# A nanobody against a polyketide cyclase / dehydrase and lipid transport protein

The surface this nanobody covers is a largely hydrophobic patch of strands, loops and helix, with several charged side chains among them. It belongs to a protein of the polyketide cyclase / dehydrase and lipid transport family, and the sequence may represent a single domain.

Target: MKKISISFELPTVSMPHKIWPYFTDFSLRKLWETDLEEFTITGEMKSGVNGLFKLENMPAMKVVLSTVLINRELTERFDIPDIGALFFSHQIIEYSDNKYAIKAVIELEPTVELSNKVCYDFLKNISNDIIDKAFLLKELVEK

Starting nanobody: DVQLVESGGGLVQPGGSLRLSCAASESIIEKHAIAWYRQGPGEQRELVAVITVYGLKLYADSVKGRFTISRDNAKNMVYLLMSNLRPEDTAVYYCNRLNRGPWGQGTQVTVSS

Modelled complex:
Amino acid sequence: MKKISISFELPTVSMPHKIWPYFTDFSLRKLWETDLEEFTITGEMKSGVNGLFKLENMPAMKVVLSTVLINRELTERFDIPDIGALFFSHQIIEYSDNKYAIKAVIELEPTVELSNKVCYDFLKNISNDIIDKAFLLKELVEK
Amino acid sequence: DVQLVESGGGLVQPGGSLRLSCAASESIIEKHAIAWYRQGPGEQRELVAVITVYGLKLYADSVKGRFTISRDNAKNMVYLLMSNLRPEDTAVYYCNRLNRGPWGQGTQVTVSS
Repeated sequence: MKKISISFELPTVSMPHKIWPYFTDFSLRKLWETDLEEFTITGEMKSGVNGLFKLENMPAMKVVLSTVLINRELTERFDIPDIGALFFSHQIIEYSDNKYAIKAVIELEPTVELSNKVCYDFLKNISNDIIDKAFLLKELVEK
Repeated sequence: DVQLVESGGGLVQPGGSLRLSCAASESIIEKHAIAWYRQGPGEQRELVAVITVYGLKLYADSVKGRFTISRDNAKNMVYLLMSNLRPEDTAVYYCNRLNRGPWGQGTQVTVSS
């Protein structure tokens, strides 16, 4: 099965250590992921930890934090029945002296035979919400 | 071996609305991604809409903004609300688990004066 992804970056003047808590601390995350009802983990914040993720008007979902790199990357894996694994990666990119970006990567690894167009359409339908939330995050961390 | 039964089709004027229903014989709607497909005269069956277990929705470009897929897990039902119908929406509509057969009888939607 092919992997397919969409990514975008928003430049920021904010430092990685200021941004990072907005990925991992529920009270801060809820400020930019405003439909978030629950984000809990079942142990220490490290790669591979299991958790529960709940958005407004959706069932609670099991999540695996597949990558936890402090001040650099938090990647959340969701297994979607009949579709595949959906990854939301929240990254802090450093380009050069004091030039950073917030990068979002949305990736689908299908577990069933799906055309590239169907996979792309799923990612496209998700991306508008993720882009809107990323702009809100940028505003919050630049205050 | 799961049976999905389509209903709610009919004759409607351009600009009209219809709601299609997809009923399962067992309590499986909540466990699977459900899709609506349609097949016009002399055409291949095409995907119209999908709703995943977690409520993520996908629409074909030709129906975005006009069609709404939804699910009611308590009633074991999936619906397709079709608004602002056009003659090119005329087809037999089928619901099924995403990328699964077998196909039911379908329900005919005809958009004509």

The structures are predictions, and every binding change is computed rather than measured. Residues are numbered sequentially along each chain, without an antibody numbering scheme. Every mutation is in the binder, and each variant is compared with the working design, the best so far.

1. Do Leu56→Phe, Leu58→Glu and Leu98→Thr leave predicted binding intact? No, they impair it greatly, and no reliable pose emerges. In CDR2, Leu58 rested against the target's Asp121 and Phe122, while Leu56 and CDR3's Leu98 only grazed the surface. Glutamate would put a negative charge beside an aspartate and an aromatic ring, a plausible liability.

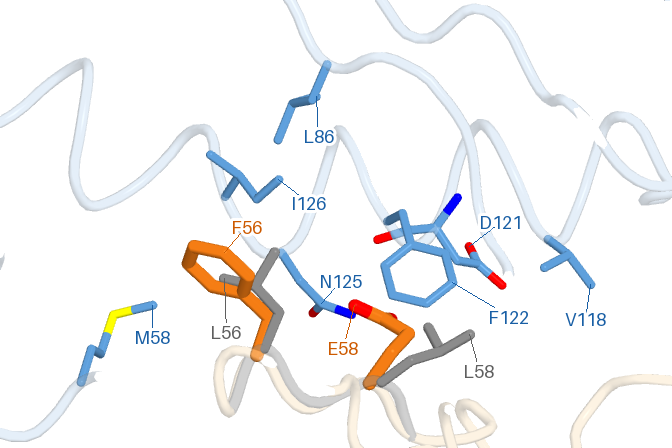
Leu58→Glu and Leu56→Phe, overlaid on the earlier pose near target Asp121, Phe122 and Ile126, with old side chains gray, new ones orange and target residues blue. The close-ups each come from a single predicted structure, whose polar contacts are dashed; the description keeps to bonds found in a majority of the models.

2. Is predicted binding stronger or weaker with Tyr54→Leu, Leu56→Val and Tyr59→Ile? Much weaker, with no dependable pose. The binder's Tyr54 lay against target Pro59, Met61, Ile80 and Pro81, whereas the other two CDR2 residues made glancing contact. Losing that broad ring may be the main cost.

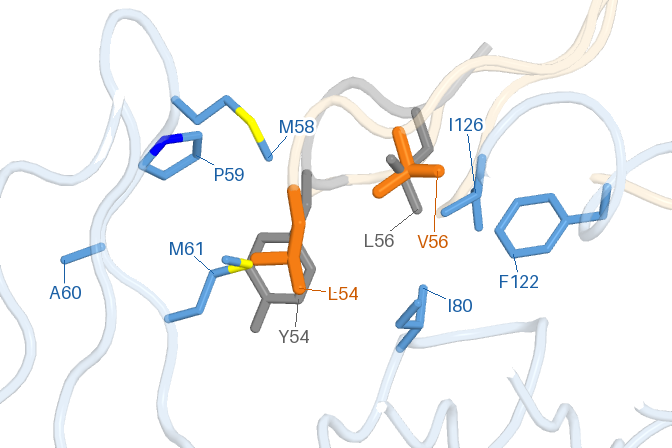
Tyr54→Leu and Leu56→Val, with target Pro59, Met61, Ile80 and Phe122.

3. How would Lys57→Arg, Asn99→Arg and Arg100→Ser change engagement with the target? They are predicted to weaken it, leaving the pose uncertain. Lys57 only brushed the target's Asn125, but in CDR3, Asn99 hydrogen-bonded to the target's Glu113 backbone and Arg100 formed a salt bridge with its Asp82. Serine cannot replace that charge pairing, which may contribute.

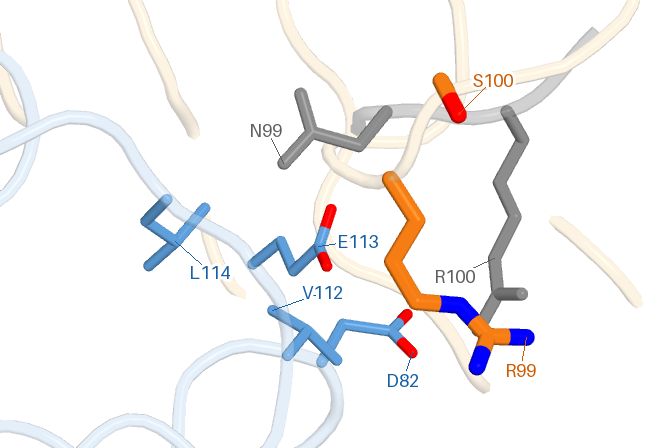
Asn99→Arg and Arg100→Ser beside target Asp82 and Glu113.

4. Is it true that a variant with Lys57→Leu, Leu58→Phe and Leu98→Met binds about as well as the working design? No, it is predicted to bind better, and it becomes the working design. Where Leu58 met target Asp121 and Phe122, Phe58 reaches a hydrophobic cluster of Ile83, Leu108, Leu114, Val118 and Phe122. Met98 settles against target Ile83, which Leu98 only skimmed, and Leu57 hardly engages. Better hydrophobic burial probably outweighs the loss of the binder's Asn99 hydrogen bond, though no mutation is isolated.

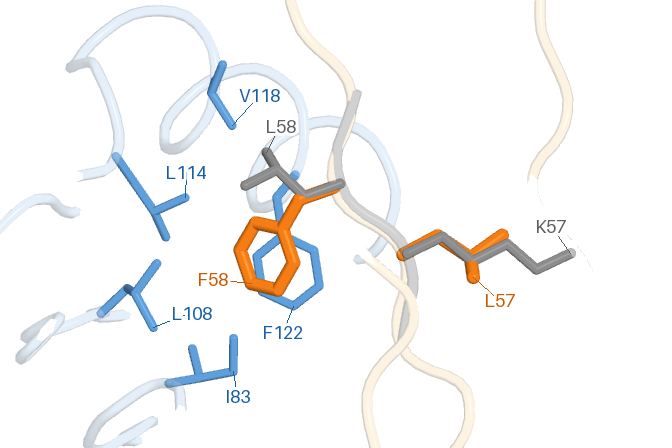
Leu58→Phe and Lys57→Leu, with the old binder overlaid on the new pose by target Ile83, Leu108, Leu114, Val118 and Phe122.

5. Do Gly55→Leu and Leu57→Lys make a better or a worse binder? A better one, by prediction, and both carry forward. Gly55 made no lasting contact, while leucine supplies a side chain that lies against target Pro59. Position 57, lysine once more, still just grazes target Phe122. The framework's Lys64 also trades a hydrogen bond to target Asn125 for a salt bridge with Asp121, so both packing and charge may help.

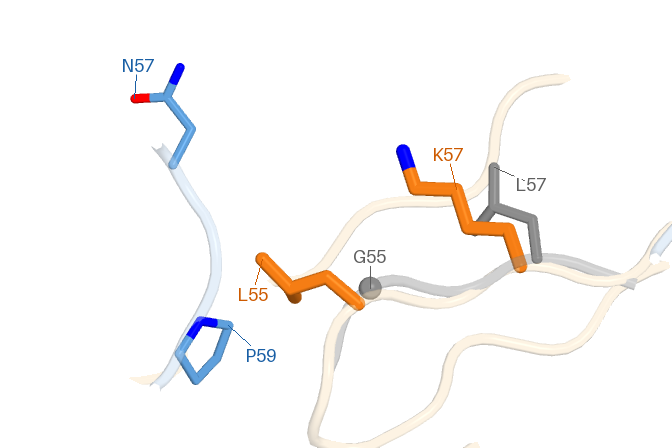
Gly55→Leu and Leu57→Lys, with target Asn57 and Pro59.

6. Does predicted binding survive Thr52→Ser, Tyr59→Ile and Met98→Ile? Yes, it improves, and this is the new working design. Ser52 keeps threonine's contact with target Ile83 but loses Ile80, Ile98 touches more lightly than methionine did, and position 59 stays peripheral. Elsewhere, the binder's His32, Val50 and Tyr54 gain packing against target Asp82, Phe122 and Met58 respectively, while other contacts lapse. The binder may be reseating slightly, but the contacts offer no clear explanation.

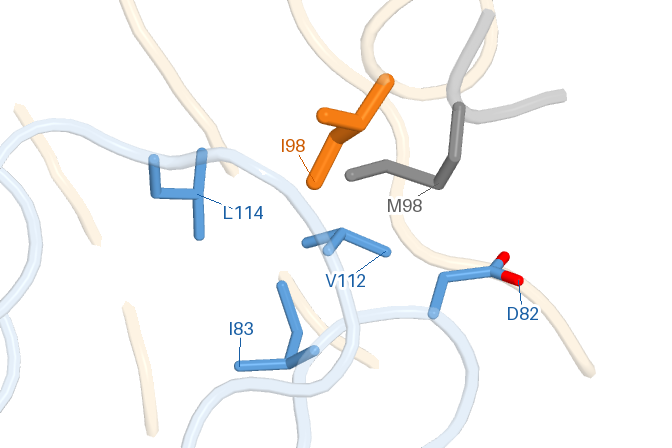
Met98→Ile among target Asp82, Ile83, Val112 and Leu114.

7. Which word fits predicted binding after Leu56→Met, Lys57→Thr and Phe58→Leu, stronger or weaker? Weaker, by a wide margin. Met56 adds target Ile80 and Ile126 to leucine's partners, Leu86 and Phe122. However, Leu58 loses the ring's contact with target Val118, and position 57 loses the backbone hydrogen bond it had been making to target Asn125. The binder's Val50 and Ser52 lose packing too, suggesting a poorer overall fit.

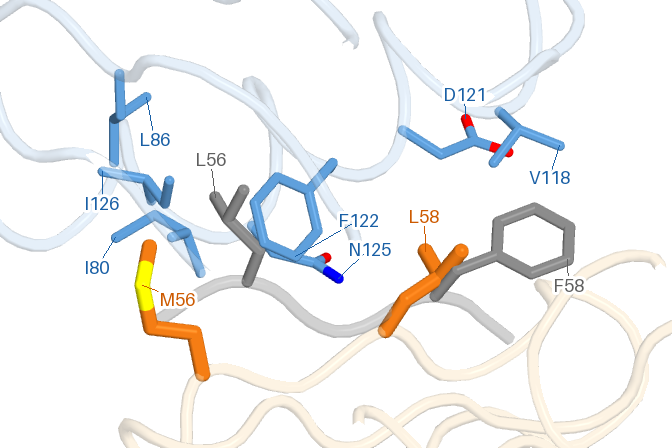
Leu56→Met and Phe58→Leu near target Ile80, Leu86, Val118 and Phe122.

8. What do Leu55→Gly and Lys57→Thr do to engagement? They weaken it sharply in the model. In the working design, Leu55 sits against target Met58 and Phe88. Glycine gives up both, and the binder's Leu56 slips off target Leu86. Thr57 keeps the backbone hydrogen bond to target Asn125, so the missing leucine is the likelier cause, perhaps also because glycine loosens the loop.

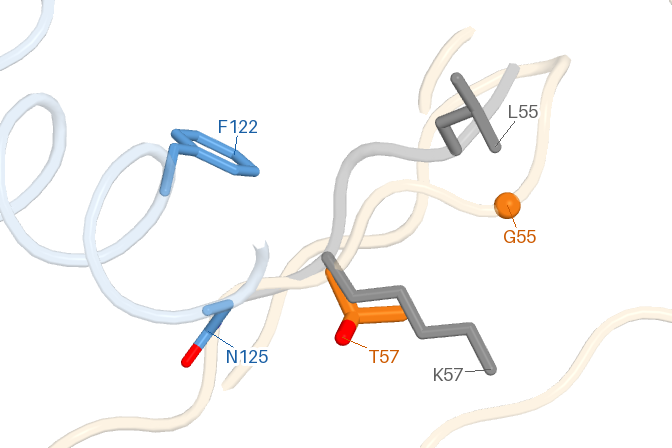
Leu55→Gly and Lys57→Thr, with the old binder overlaid on the new pose near target Phe122 and Asn125.

9. Would a variant carrying Ala33→His, Val53→Tyr and Lys57→Asn bind about as well as the working design? No, it is predicted to bind far worse, without a trustworthy pose. CDR1's Ala33 lay against target Ile83 and hydrogen-bonded through its backbone to Asp82, while Val53 met target Pro81. Rings at such close quarters may crowd this loop. Whether Asn57 keeps lysine's backbone bond is unknown.

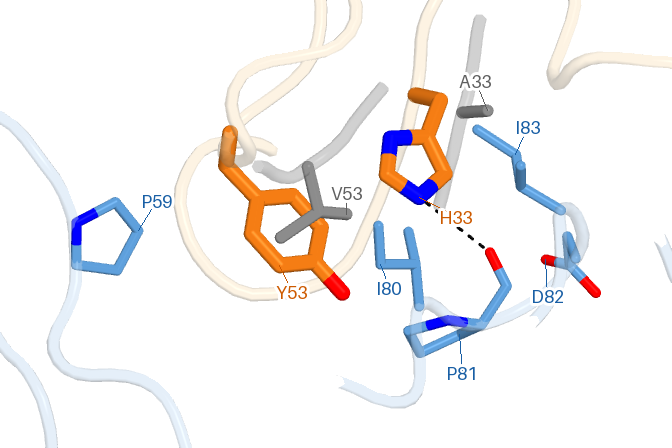
Ala33→His and Val53→Tyr beside target Pro81, Asp82 and Ile83.

10. Is the binder better or worse with Ser52→Arg, Leu56→Trp and Phe58→Met? Far worse, the model predicts, and it cannot place the binder with confidence. The original residues packed against target Ile83, Leu86, Val118 and Phe122. Arginine brings bulk and charge to that oily surface, tryptophan needs extra room, and methionine removes a ring. Any of these could be responsible.

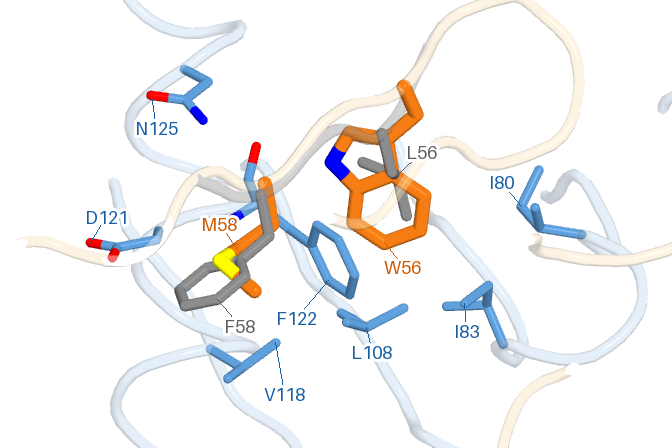
Leu56→Trp and Phe58→Met, overlaid on the earlier pose near target Ile80, Val118 and Phe122.

11. Do Tyr54→Phe, Phe58→Trp and Ile98→Pro preserve predicted binding? Yes, it is essentially unchanged, and the working design stays. Phe54 keeps the target's Met58, Met61, Phe78 and Ile80, exchanging Pro59 for the target's Phe53 and Leu55. Trp58 retains phenylalanine's partners and adds a hydrogen bond to target Asp121, while Pro98, like isoleucine, makes only light contact. Both aromatic sites seem to accept a different ring.

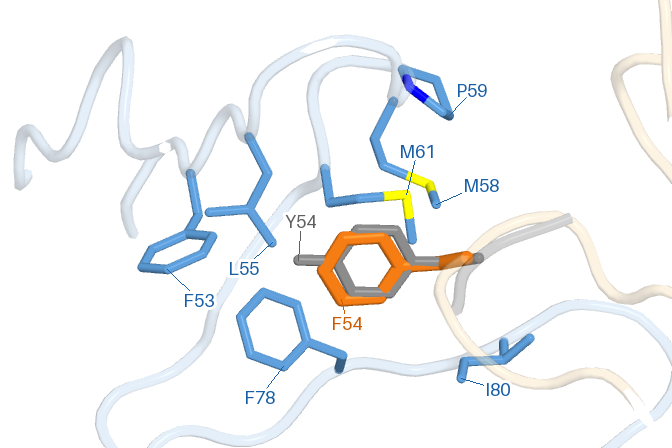
Tyr54→Phe among target Phe53, Leu55, Met58, Pro59, Met61, Phe78 and Ile80.

12. Do Leu55→Gly, Lys57→Thr and Asn99→Glu give stronger or weaker binding? Much weaker, as modelled. Position 55 again loses target Met58 and Phe88, and Thr57 again keeps its backbone bond. Glu99 merely grazes target Glu113, where asparagine made a hydrogen bond. Like charges may repel there, but the other two mutations already cause a large drop in variant 8.

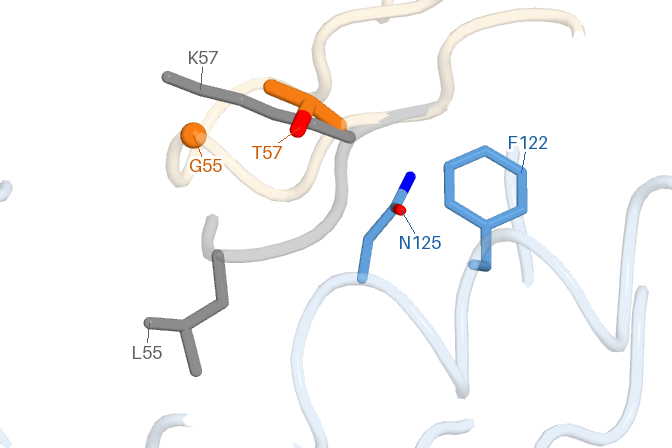
Leu55→Gly and Lys57→Thr, with the old binder laid onto this variant's pose by target Phe122 and Asn125.

13. How does engagement respond to Ser52→Tyr, Tyr54→Phe and Phe58→Tyr? It is predicted to fall steeply, with no convincing pose. Variant 11 accommodated Phe54 and a larger ring at 58, so suspicion falls on Tyr52, which may not fit where serine met target Ile83. A poorly placed hydroxyl on Tyr58 remains possible too.

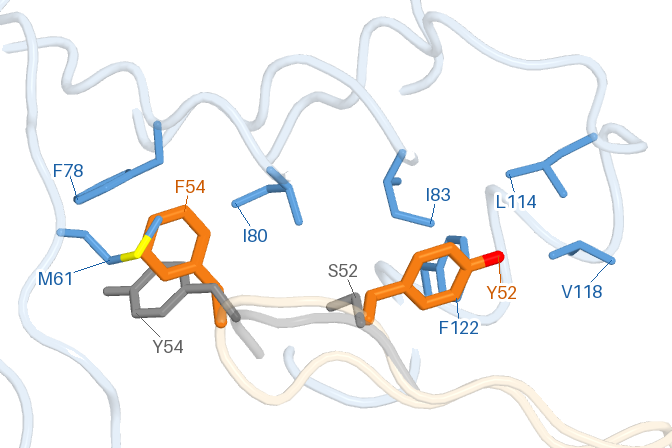
Tyr54→Phe and Ser52→Tyr, overlaid on the earlier pose near target Met61, Phe78, Ile80 and Ile83.

14. Do Leu56→Met and Asn99→Arg yield a variant on a par with the working design? No, its predicted binding is far worse. Met56 keeps target Leu86 and Phe122 and adds Ile80, but the binder's Ser52, Tyr54 and Leu55 each lose packing. Arg99 forfeits the hydrogen bond to target Glu113 and finds no stable partner. As in variant 7, methionine may extend its reach at its neighbours' expense.

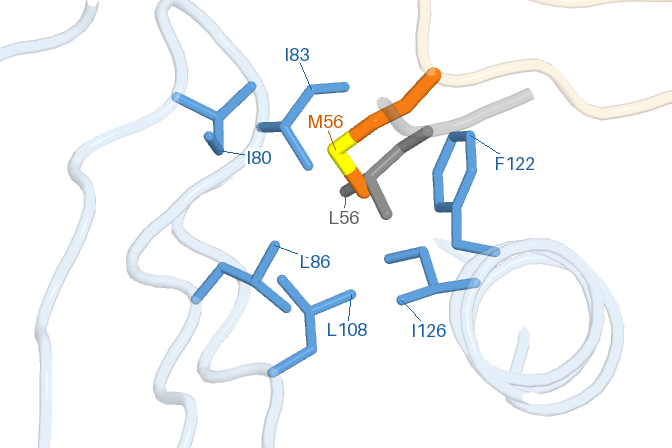
Leu56→Met with target Ile80, Leu86 and Phe122.

15. Would Ala33→Phe, Leu55→Met and Leu56→Lys make the binder better or worse? Much worse, by prediction, and the pose is unresolved. Lysine puts a charge where leucine met target Leu86 and Phe122, and phenylalanine may overfill alanine's place beside target Ile83. Met55 stays hydrophobic, but whether it still reaches target Met58 and Phe88 is unknown.

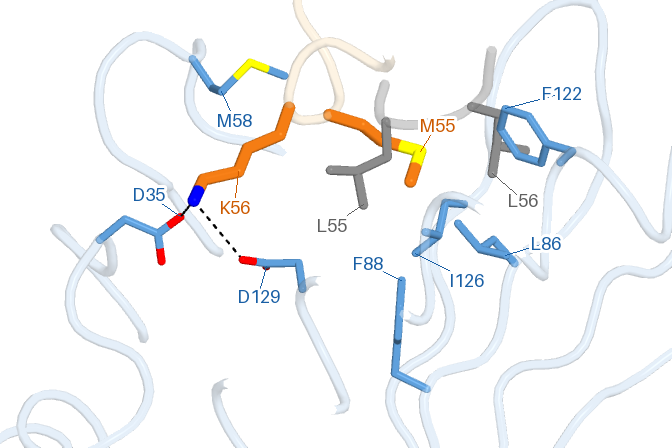
Leu55→Met and Leu56→Lys near target Met58, Leu86, Phe88 and Phe122.

The best design overall is variant 6, which has a confidently modelled interface and is predicted to bind far better than the start. Its net mutations are Thr52→Ser, Gly55→Leu, Leu58→Phe, Tyr59→Ile and Leu98→Ile.

Final design: DVQLVESGGGLVQPGGSLRLSCAASESIIEKHAIAWYRQGPGEQRELVAVISVYLLKFIADSVKGRFTISRDNAKNMVYLLMSNLRPEDTAVYYCNRINRGPWGQGTQVTVSS

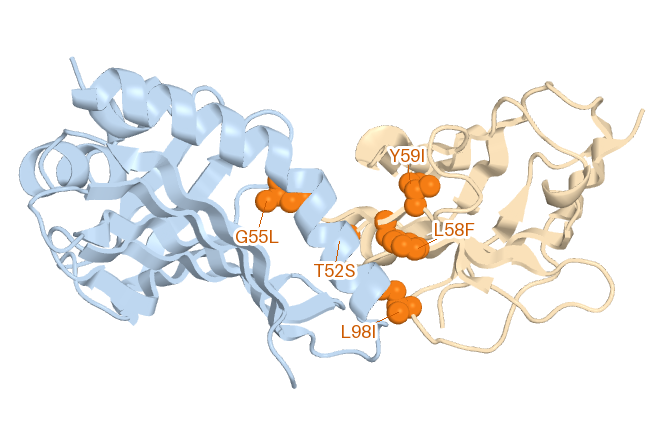
The final complex, with the target pale blue, the binder pale orange and side chains that differ from the start as orange spheres.

Against this target, the predictions favor a hydrophobic CDR2 at the heart of the interface. They favor an aromatic ring at binder position 54, against target Met58, Met61, Phe78 and Ile80, and another at 58, against Val118 and Phe122. Between the rings, leucines suit position 55, facing target Met58 and Phe88, and position 56, facing Leu86 and Phe122. Compact side chains at binder positions 33, 52 and 53 appear to fit the target's loop from Pro81 to Ile83.

Polar contacts frame this core. The binder's His32, Arg97 and Ala33 backbone engage target Asp82, its Asn99 bonds to the Glu113 backbone, and its Lys57 backbone bonds to Asn125. Framework Asp61 and Lys64 pair with target Lys117 and Asp121.

The predictions argue against bulk at binder positions 33 and 52, charge at 56 or 58, glycine at 55, and replacing Leu56 or Asn99. Because the mutations came in groups, each of these cautions is an inference.